Editing a minibinder against a DUF4352 protein

The target is a DUF4352 domain-containing protein from Thermoactinomycetaceae.

Target sequence: MARTAIPVDSPTTNGILLQVDTTIDQTNGMEFTNTGREVLLVENTGTGALTVTLDYAPDRFGRDGQKSVTLQEGETKVIGPFDRDLYNQNNKVYVDFDAATGNVAVVKVLL

Starting binder sequence: SKEWKLVLFSLNKEFEYDFTKSDKNVPLPPADYKNEPYLLILYKKKTKEFFAQILNLKEKKLVVKKYS

Modelled complex:
């Protein structure tokens, strides 16, 4: 089962309307392409806490780690950017969720 | 009008920010805004709308646009 990709939007100096409207896929997990200049927006639409878990890449000794962010009911957060050496696996950040009640978006800052 | 909350982010280090805090504008405080592009996010709480814009201070003709 492949992870569900989060679309990556690229704002300009004129700006873009951004909606946090990609539904969380708890079952398959999610991913987004990462160049080190992306941020993740997460909205908790449920009635309980939502924990977002981002995998660190295995270090050169094969050890793993994770970053976790918790959103209470009704919260919306932005997280990032994500250092490529710390996070990238196959040029992506892998993200998992402990509930399905939320929405996500990814924004990339181009030079 | 306080319909939109304006927040500025530097991409030099990892941050976490909660848009759903009080209606006051909350500057994201990376201390060094020097000479690099910033991500400007405007948040409209009533509609859950975001506008995202790149802010480049090197150009000196910086134009920050508010969408309504």
């Amino acid at each position: 089962m492949a992870r569900t990709a989060i679309p990556v939007d690229s704002p300009t100096t004129n700006g873009i309307l951004l909606q946090v409207d990609t539904t969380i896929d708890q079952t398959n997990g999610m991913e987004f392409t990462n160049t080190g200049r992306e941020v993740l927006l997460v909205e908790n639409t449920g009635t309980g806490a939502l924990t977002v878990t981002l995998d660190y890449a295995p270090d050169r000794f094969g050890r793993d780690g994770q970053k976790s962010v918790t959103l209470q009911e009704g919260e919306t957060k932005v997280i990032g950017p994500f250092d490529r050496d710390l996070y990238n696996q196959n040029n992506k950040v892998y993200v998992d969720f402990d509930a399905a009640t939320g929405n996500v978006a990814v924004v990339k800052v181009l030079l | 009008s306080k319909e939109w909350k304006l927040v500025l982010f530097s991409l030099n280090k990892e941050f976490e920010y909660d848009f759903t805090k009080s209606d006051k504008n909350v500057p994201l405080p990376p201390a060094d805004y020097k000479n690099e592009p910033y991500l400007l996010i405007l948040y409209k709480k009533k509609t859950k709308e975001f506008f995202a814009q790149i802010l480049n201070l090197k150009e000196k003709k910086l134009v920050v646009k508010k969408y309504s």

Every structure and outcome here comes from computer prediction, not from measurement in the laboratory.

Round 1. With P37->T/L62->E, the modelled interface improves on the starting design. Binder P37, in the third strand, lies against target L111, whereas threonine meets target V109. Threonine generally suits a strand better than proline, which may help. Position 62, in the helix, stays off the target, but its effect cannot be separated out. This variant becomes the template for further edits.

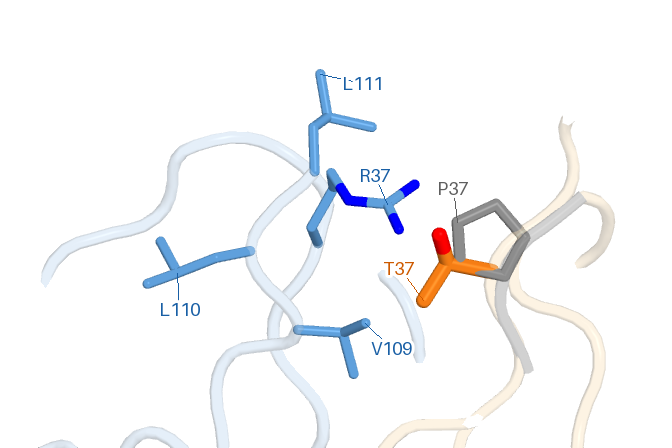
P37->T, with the old side chain in gray, the new one in orange and target R37, V109, L110 and L111 in blue. Here and below, any dashes link polar atoms that lie close in one sampled model; some don't hold up in repeat predictions, and the text doesn't count them.

Round 2. K13->E/K60->Y improves the modelled interface and is carried forward. Binder loop position 13 only grazes target G80 and P81 with either side chain, and helix position 60 makes no lasting contact. Binder E14 actually loses its packing against target G80 and Y87, and binder T37 leaves target V109, so the contacts do not explain the gain.

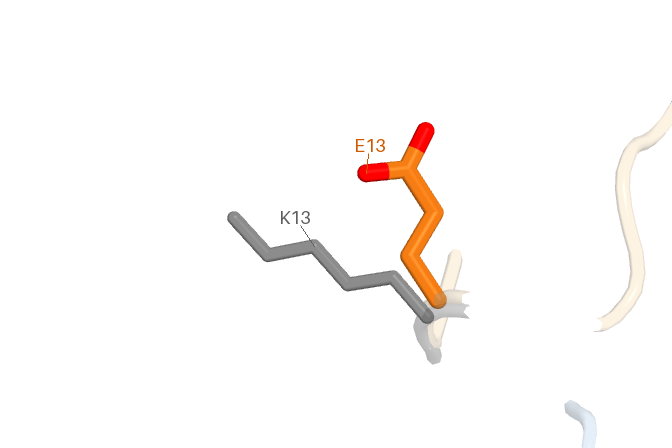
K13->E, with no target residue near enough to draw.

Round 3. K5->E/P30->I/K34->E/L57->K yields a better modelled interface and a new template. None of these positions holds the target before or after. Elsewhere, binder L11 reaches target V39, and target R37 gains a salt bridge from binder E36 and a backbone hydrogen bond from binder T37. These may outweigh the lost hydrogen bond from binder E14 to target Y87 and the lost packing of binder Y17 against target V78.

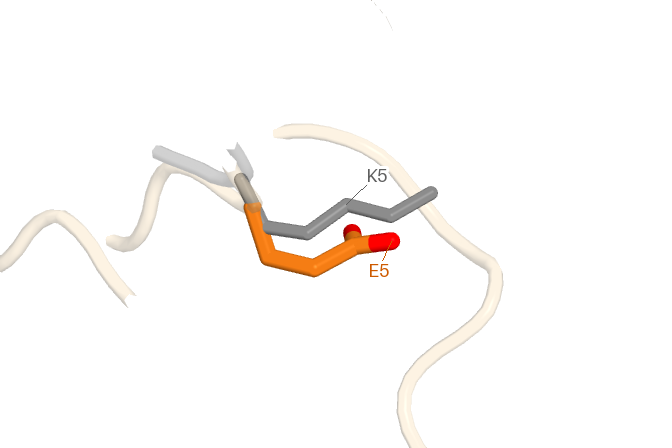
K5->E, at a site with no target residue in range.

Round 4. After N35->M/E36->I, the modelled interface deteriorates sharply, and the template stands. The binder can no longer be placed reliably. In the template, binder N35 brushes target L111 and binder E36 pairs with target R37. Isoleucine cannot form that salt bridge, a plausible cost, though the methionine may also contribute.

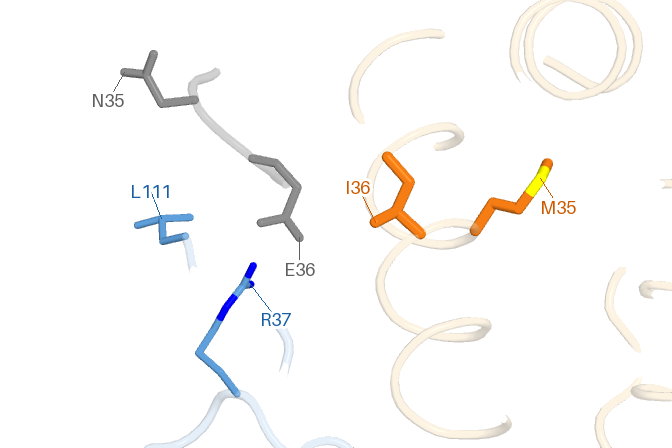
E36->I and N35->M near target R37 and L111, with the variant laid onto the template's pose.

Round 5. L11->A/D18->E makes the modelled interface much worse and is dropped. Binder L11 extends from a loop to target R37, V39, P81 and V109, while alanine just skims P81. The bonds from binder E36 and T37 to target R37 also disappear. Binder E18 keeps the aspartate's contacts with target E75 and K77 and adds a hydrogen bond to the backbone of target T76, so the missing leucine is the likelier cause.

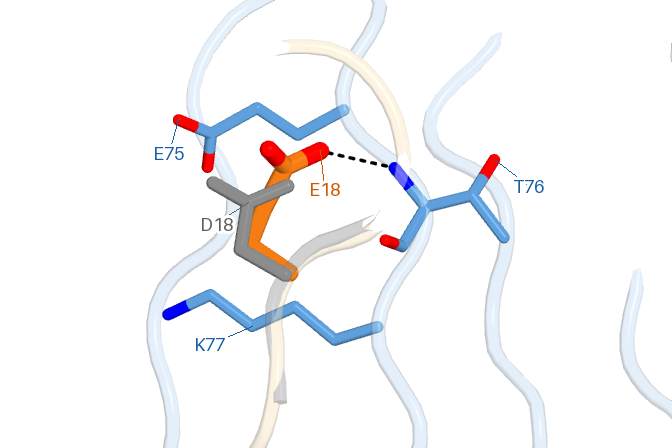
D18->E beside target E75, T76 and K77.

Round 6. The pair L11->N/F51->M causes a large deterioration in the modelled interface and is set aside. Binder N11, a polar residue facing a mostly nonpolar patch, only brushes target R37 and P81. In the fourth strand, binder F51 rests against target G15 and I16, but methionine makes only glancing contact with I16, L17 and L18. Either loss of packing could be responsible.

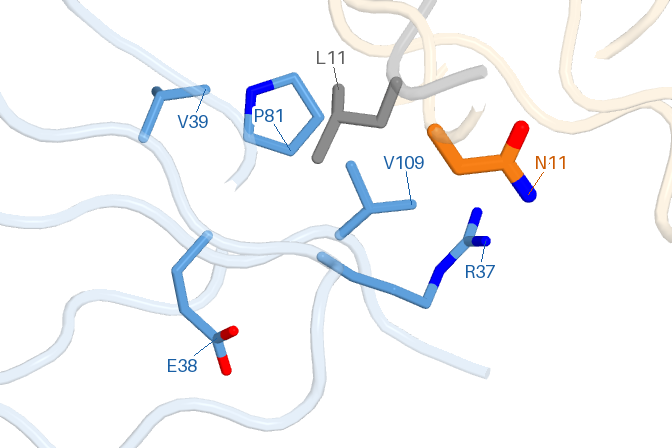
L11->N with target R37, E38, V39, P81 and V109.

Round 7. Y17->S/F51->N leaves the modelled interface far poorer, so the template is unchanged. No dependable binding arrangement is predicted. Binder Y17 pairs its backbone with target V78, and binder F51 covers target G15 and I16. Serine and asparagine can still make backbone bonds, but swapping aromatic rings for small polar groups may destabilize the strands that present them.

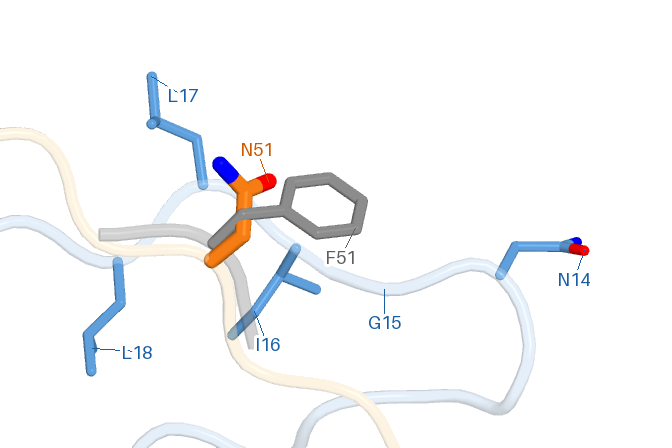
F51->N alongside the target segment from N14 to L18.

Round 8. On its own, E13->R worsens the modelled interface and is not kept. Arginine at this binder position skims target G80 and P81 just as glutamate does. Elsewhere, binder L11 loses target R37 and V39 and the salt bridge from binder E36 breaks, although binder E14 regains contacts. The cost appears indirect, perhaps a shift of the loop.

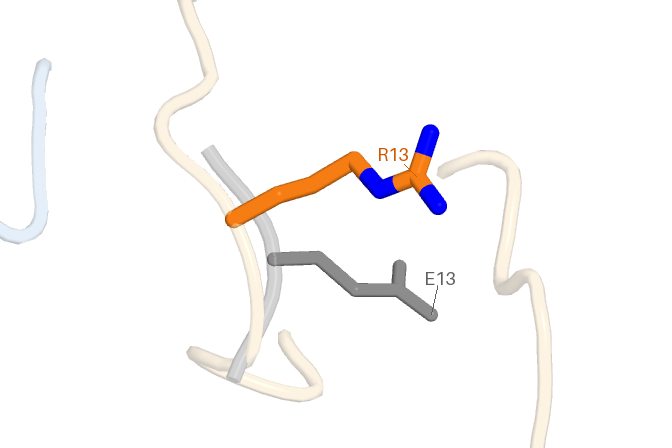
E13->R, shown without target residues because none is close enough.

Round 9. The edits K2->S/Q53->L improve the modelled interface, and both enter the template. Binder position 2 remains off the target. Binder Q53 hydrogen-bonds to the backbone of target T13 and lies against T13 and G15, whereas leucine only lightly touches that loop. Binder F51 gains contact with target L17, but there is no clear explanation for the improvement.

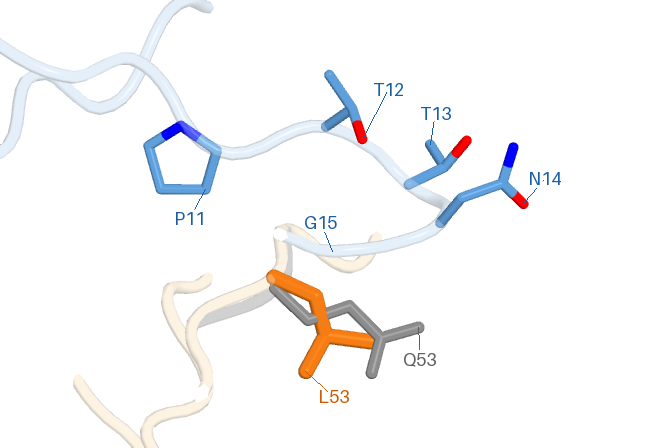
Q53->L next to the target loop from P11 to G15.

Round 10. With E16->R/F19->M, the modelled interface deteriorates greatly, and both edits are discarded. The prediction settles on no trustworthy complex. In the template, binder E16 lies against target V69 and forms a salt bridge with target K77, which arginine would be expected to repel. Binder F19 pairs its backbone with target T76 and contacts T76, K77 and V78, so losing its ring could add to the damage.

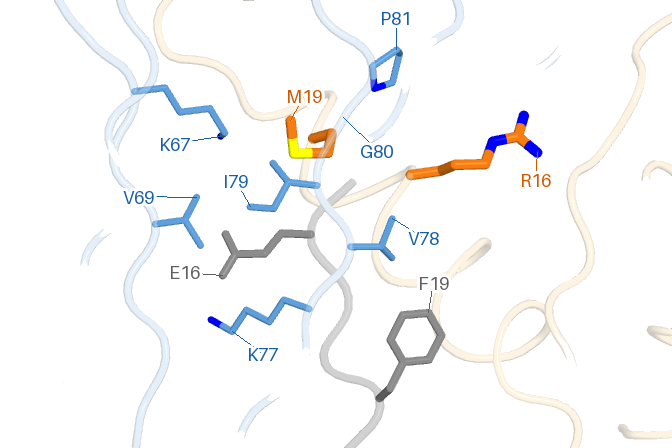
F19->M and E16->R, superposed on the template's pose, near target K67, V69 and K77 to P81.

Round 11. E16->V alone makes the modelled interface far worse, and the template stays. Binder V16 keeps target V69 and reaches I79, but cannot form the salt bridge to target K77. Binder D18 and T20 also lose packing against target E75 and T76. A new salt bridge from binder E14 to target K67 does not compensate, suggesting that the acid at position 16 matters in its own right.

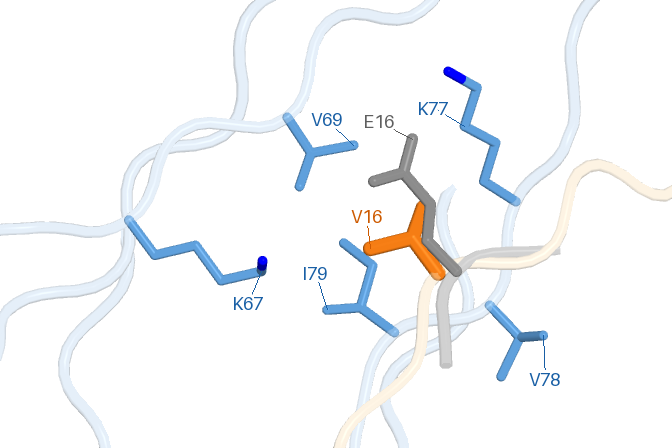
E16->V among target K67, V69, K77, V78 and I79.

Round 12. Under E16->Q/A52->I, the modelled interface suffers heavily, and the variant is left behind. Binder Q16 has nearly the shape of glutamate but no charge, and it retains target V69 while losing K77. Binder I52 preserves alanine's backbone bond to target I16 and its contacts with P11 and L18, and adds V107. The missing salt bridge fits the other results at position 16, though crowding by isoleucine cannot be excluded.

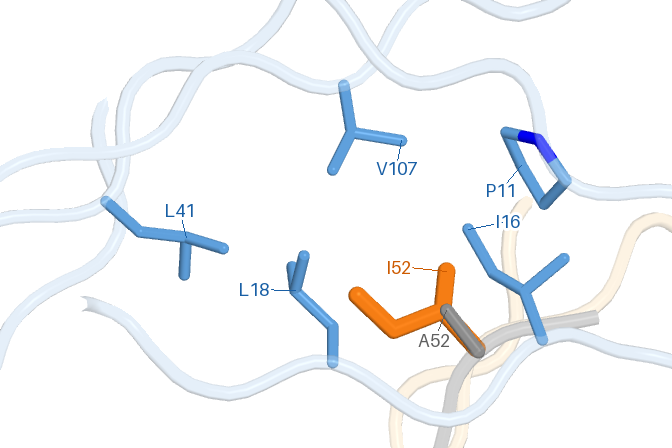
A52->I facing target P11, I16, L18, L41 and V107.

Round 13. The single edit L39->K brings a steep deterioration of the modelled interface and is rejected. The binder's position becomes uncertain. Binder L39, in the third strand, sits against target V109. Lysine would put a charge on this hydrophobic surface, and the cost of shielding it from water probably explains the result.

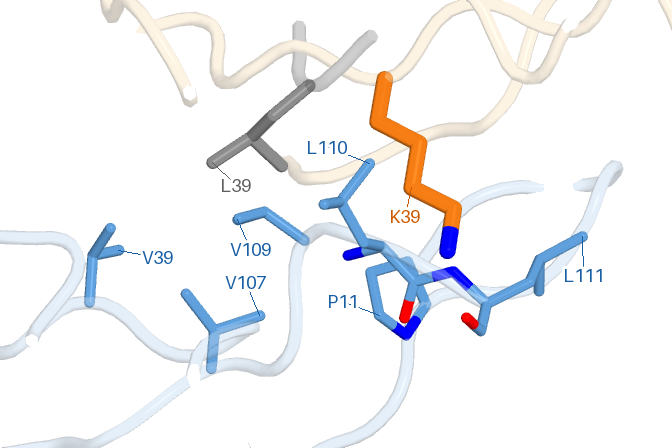
L39->K near target P11, V39, V107 and V109 to L111.

Round 14. L8->E improves the modelled interface and joins the template. Neither side chain at this binder loop position stays in contact with the target. Binder E14 gains a salt bridge to target K67 and a hydrogen bond and packing with Y87, while binder F9, L11 and F19 lose some packing. Similar E14 bonds appear in much poorer variants, so they are at most part of what seems an indirect benefit.

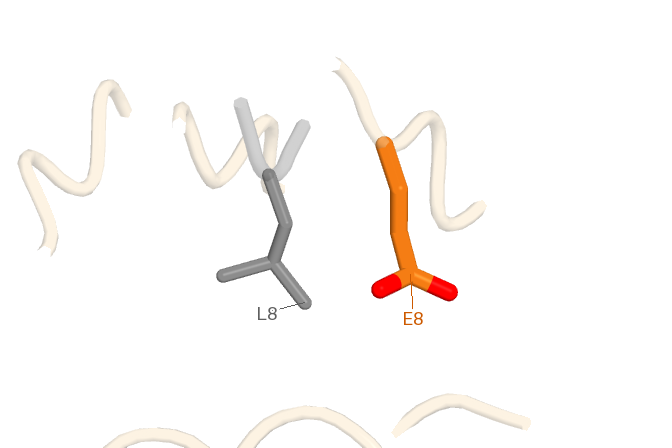
L8->E, with no target residue sufficiently near to appear.

Round 15. Combining L11->Y/T20->I/E49->Q/F51->W degrades the modelled interface severely, and none is retained. Binder I20 meets target E75 as threonine does. Binder Q49 settles against target L17, and binder W51 adds L17 to its G15 and I16 contacts. Binder Y11, however, loses target R37 and V109 and scarcely reaches P81. That is the most visible loss, hinting that this site needs leucine's shape and not just bulk.

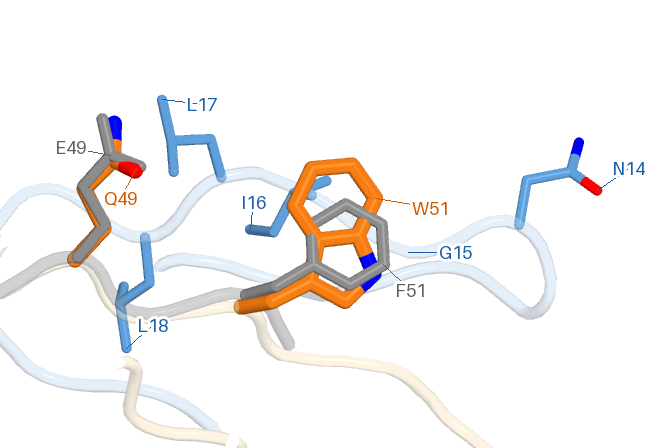
F51->W and E49->Q along target N14 to L18.

Round 16. For I30->L/F50->V, the modelled interface is much poorer, and the template holds. Binder I30, in the second strand, now lies against target V39, which leucine only grazes. Binder F50 spans target L18, V20, L41 and T76. Valine keeps the backbone bond to L18 and contact with L18 and L41, but falls short of V20 and T76. An underfilled hydrophobic site is the likely cost, although the edits are not tested apart.

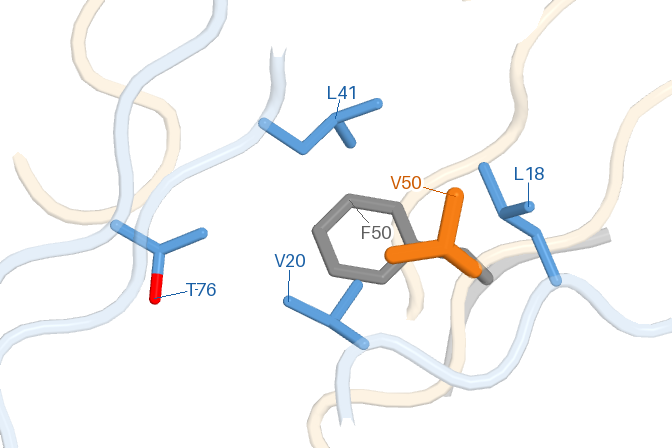
F50->V with target L18, V20, L41 and T76.

Round 17. D18->R sets the modelled interface far back and is not adopted. No convincing placement of the binder remains. Binder D18 sits near the like charge of target E75, so a positive residue might seem a natural fit. But it also touches target K77, the partner of binder E16. Arginine may repel that lysine or be too long for the site.

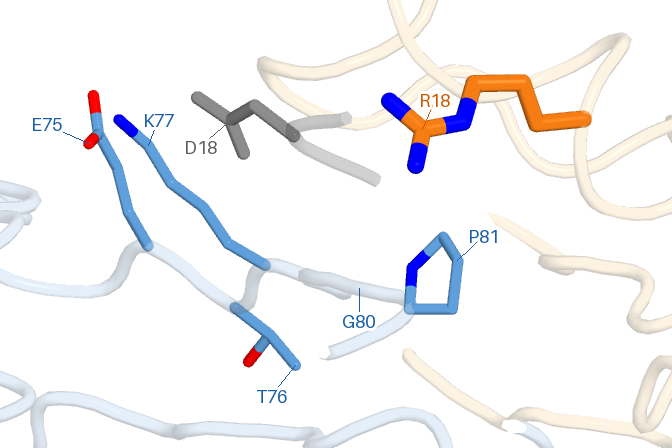
D18->R, overlaid on the template's pose, with target E75, T76, K77, G80 and P81.

Round 18. E13->K/L53->Q leaves the modelled interface essentially unchanged, and the template remains. Both edits restore starting residues. Binder K13 skims target G80 and P81, while binder Q53 recovers its hydrogen bond to the backbone of target T13 and lies against T13, N14 and G15. Unless the edits offset each other, neither position alone explains its earlier gain, and arginine's cost at 13 is not simply one of charge.

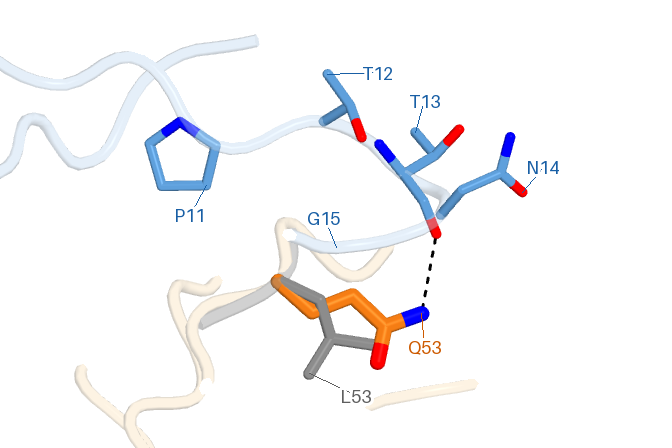
L53->Q beside target P11 to G15.

Round 19. With F51->S/L53->V, the modelled interface deteriorates, and the variant is not taken up. Binder V53 sits more firmly against target T13 and G15 than leucine does. Binder S51 gives up the ring's packing against target G15 and I16 and only brushes I16, L17 and L18, which is the more probable source of the decline.

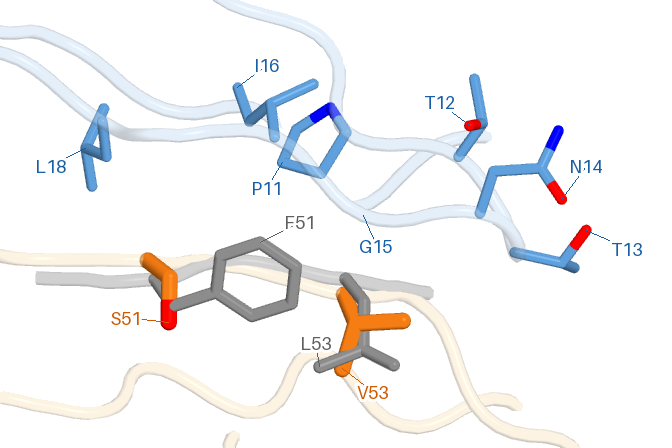
L53->V and F51->S with target P11 to I16 and L18.

The best design is the template from round 14, whose modelled interface is confidently predicted and far better than the starting one. It carries K2->S/K5->E/L8->E/K13->E/P30->I/K34->E/P37->T/Q53->L/L57->K/K60->Y/L62->E.

Final binder sequence: SSEWELVEFSLNEEFEYDFTKSDKNVPLPIADYENETYLLILYKKKTKEFFALILNKKEYKEVVKKYS

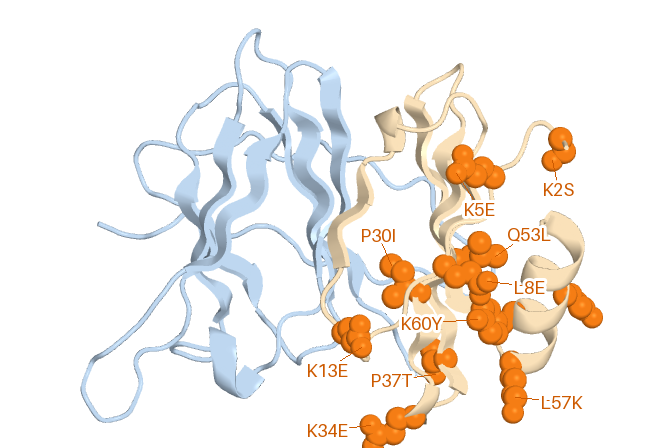
The final complex, with the target in pale blue, the binder in pale orange and side chains that differ from the start as orange spheres.

The predictions favor a binder that pairs its backbone with two stretches of the target. Binder F15, Y17 and F19 bond to target G80, V78 and T76, while binder F50, A52 and I54 bond to target L18, I16 and T12.

Around these, they favor well-fitted hydrophobic side chains: binder L39 against target P11, V107 and V109, binder L11 against target P81 and V109, and binder F50 across target L18, V20, L41 and T76. Aromatic residues at binder positions 15, 17, 19 and 51 are also worth keeping. Of these hydrophobic positions, only 39 is tested alone, and 15 is never edited.

Among charged residues, the predictions favor glutamate at binder position 16 and aspartate at 18, both beside target K77. The final model also pairs binder E14 with target K67 and binder D32 with target R37.

They argue against removing the charge at 16, placing arginine at 18, putting lysine at 39, or shrinking the hydrophobic anchors. The predicted gains come from leaving those anchors intact and editing peripheral positions, such as glutamate at 8, and an extra contact is no guarantee of a better modelled interface.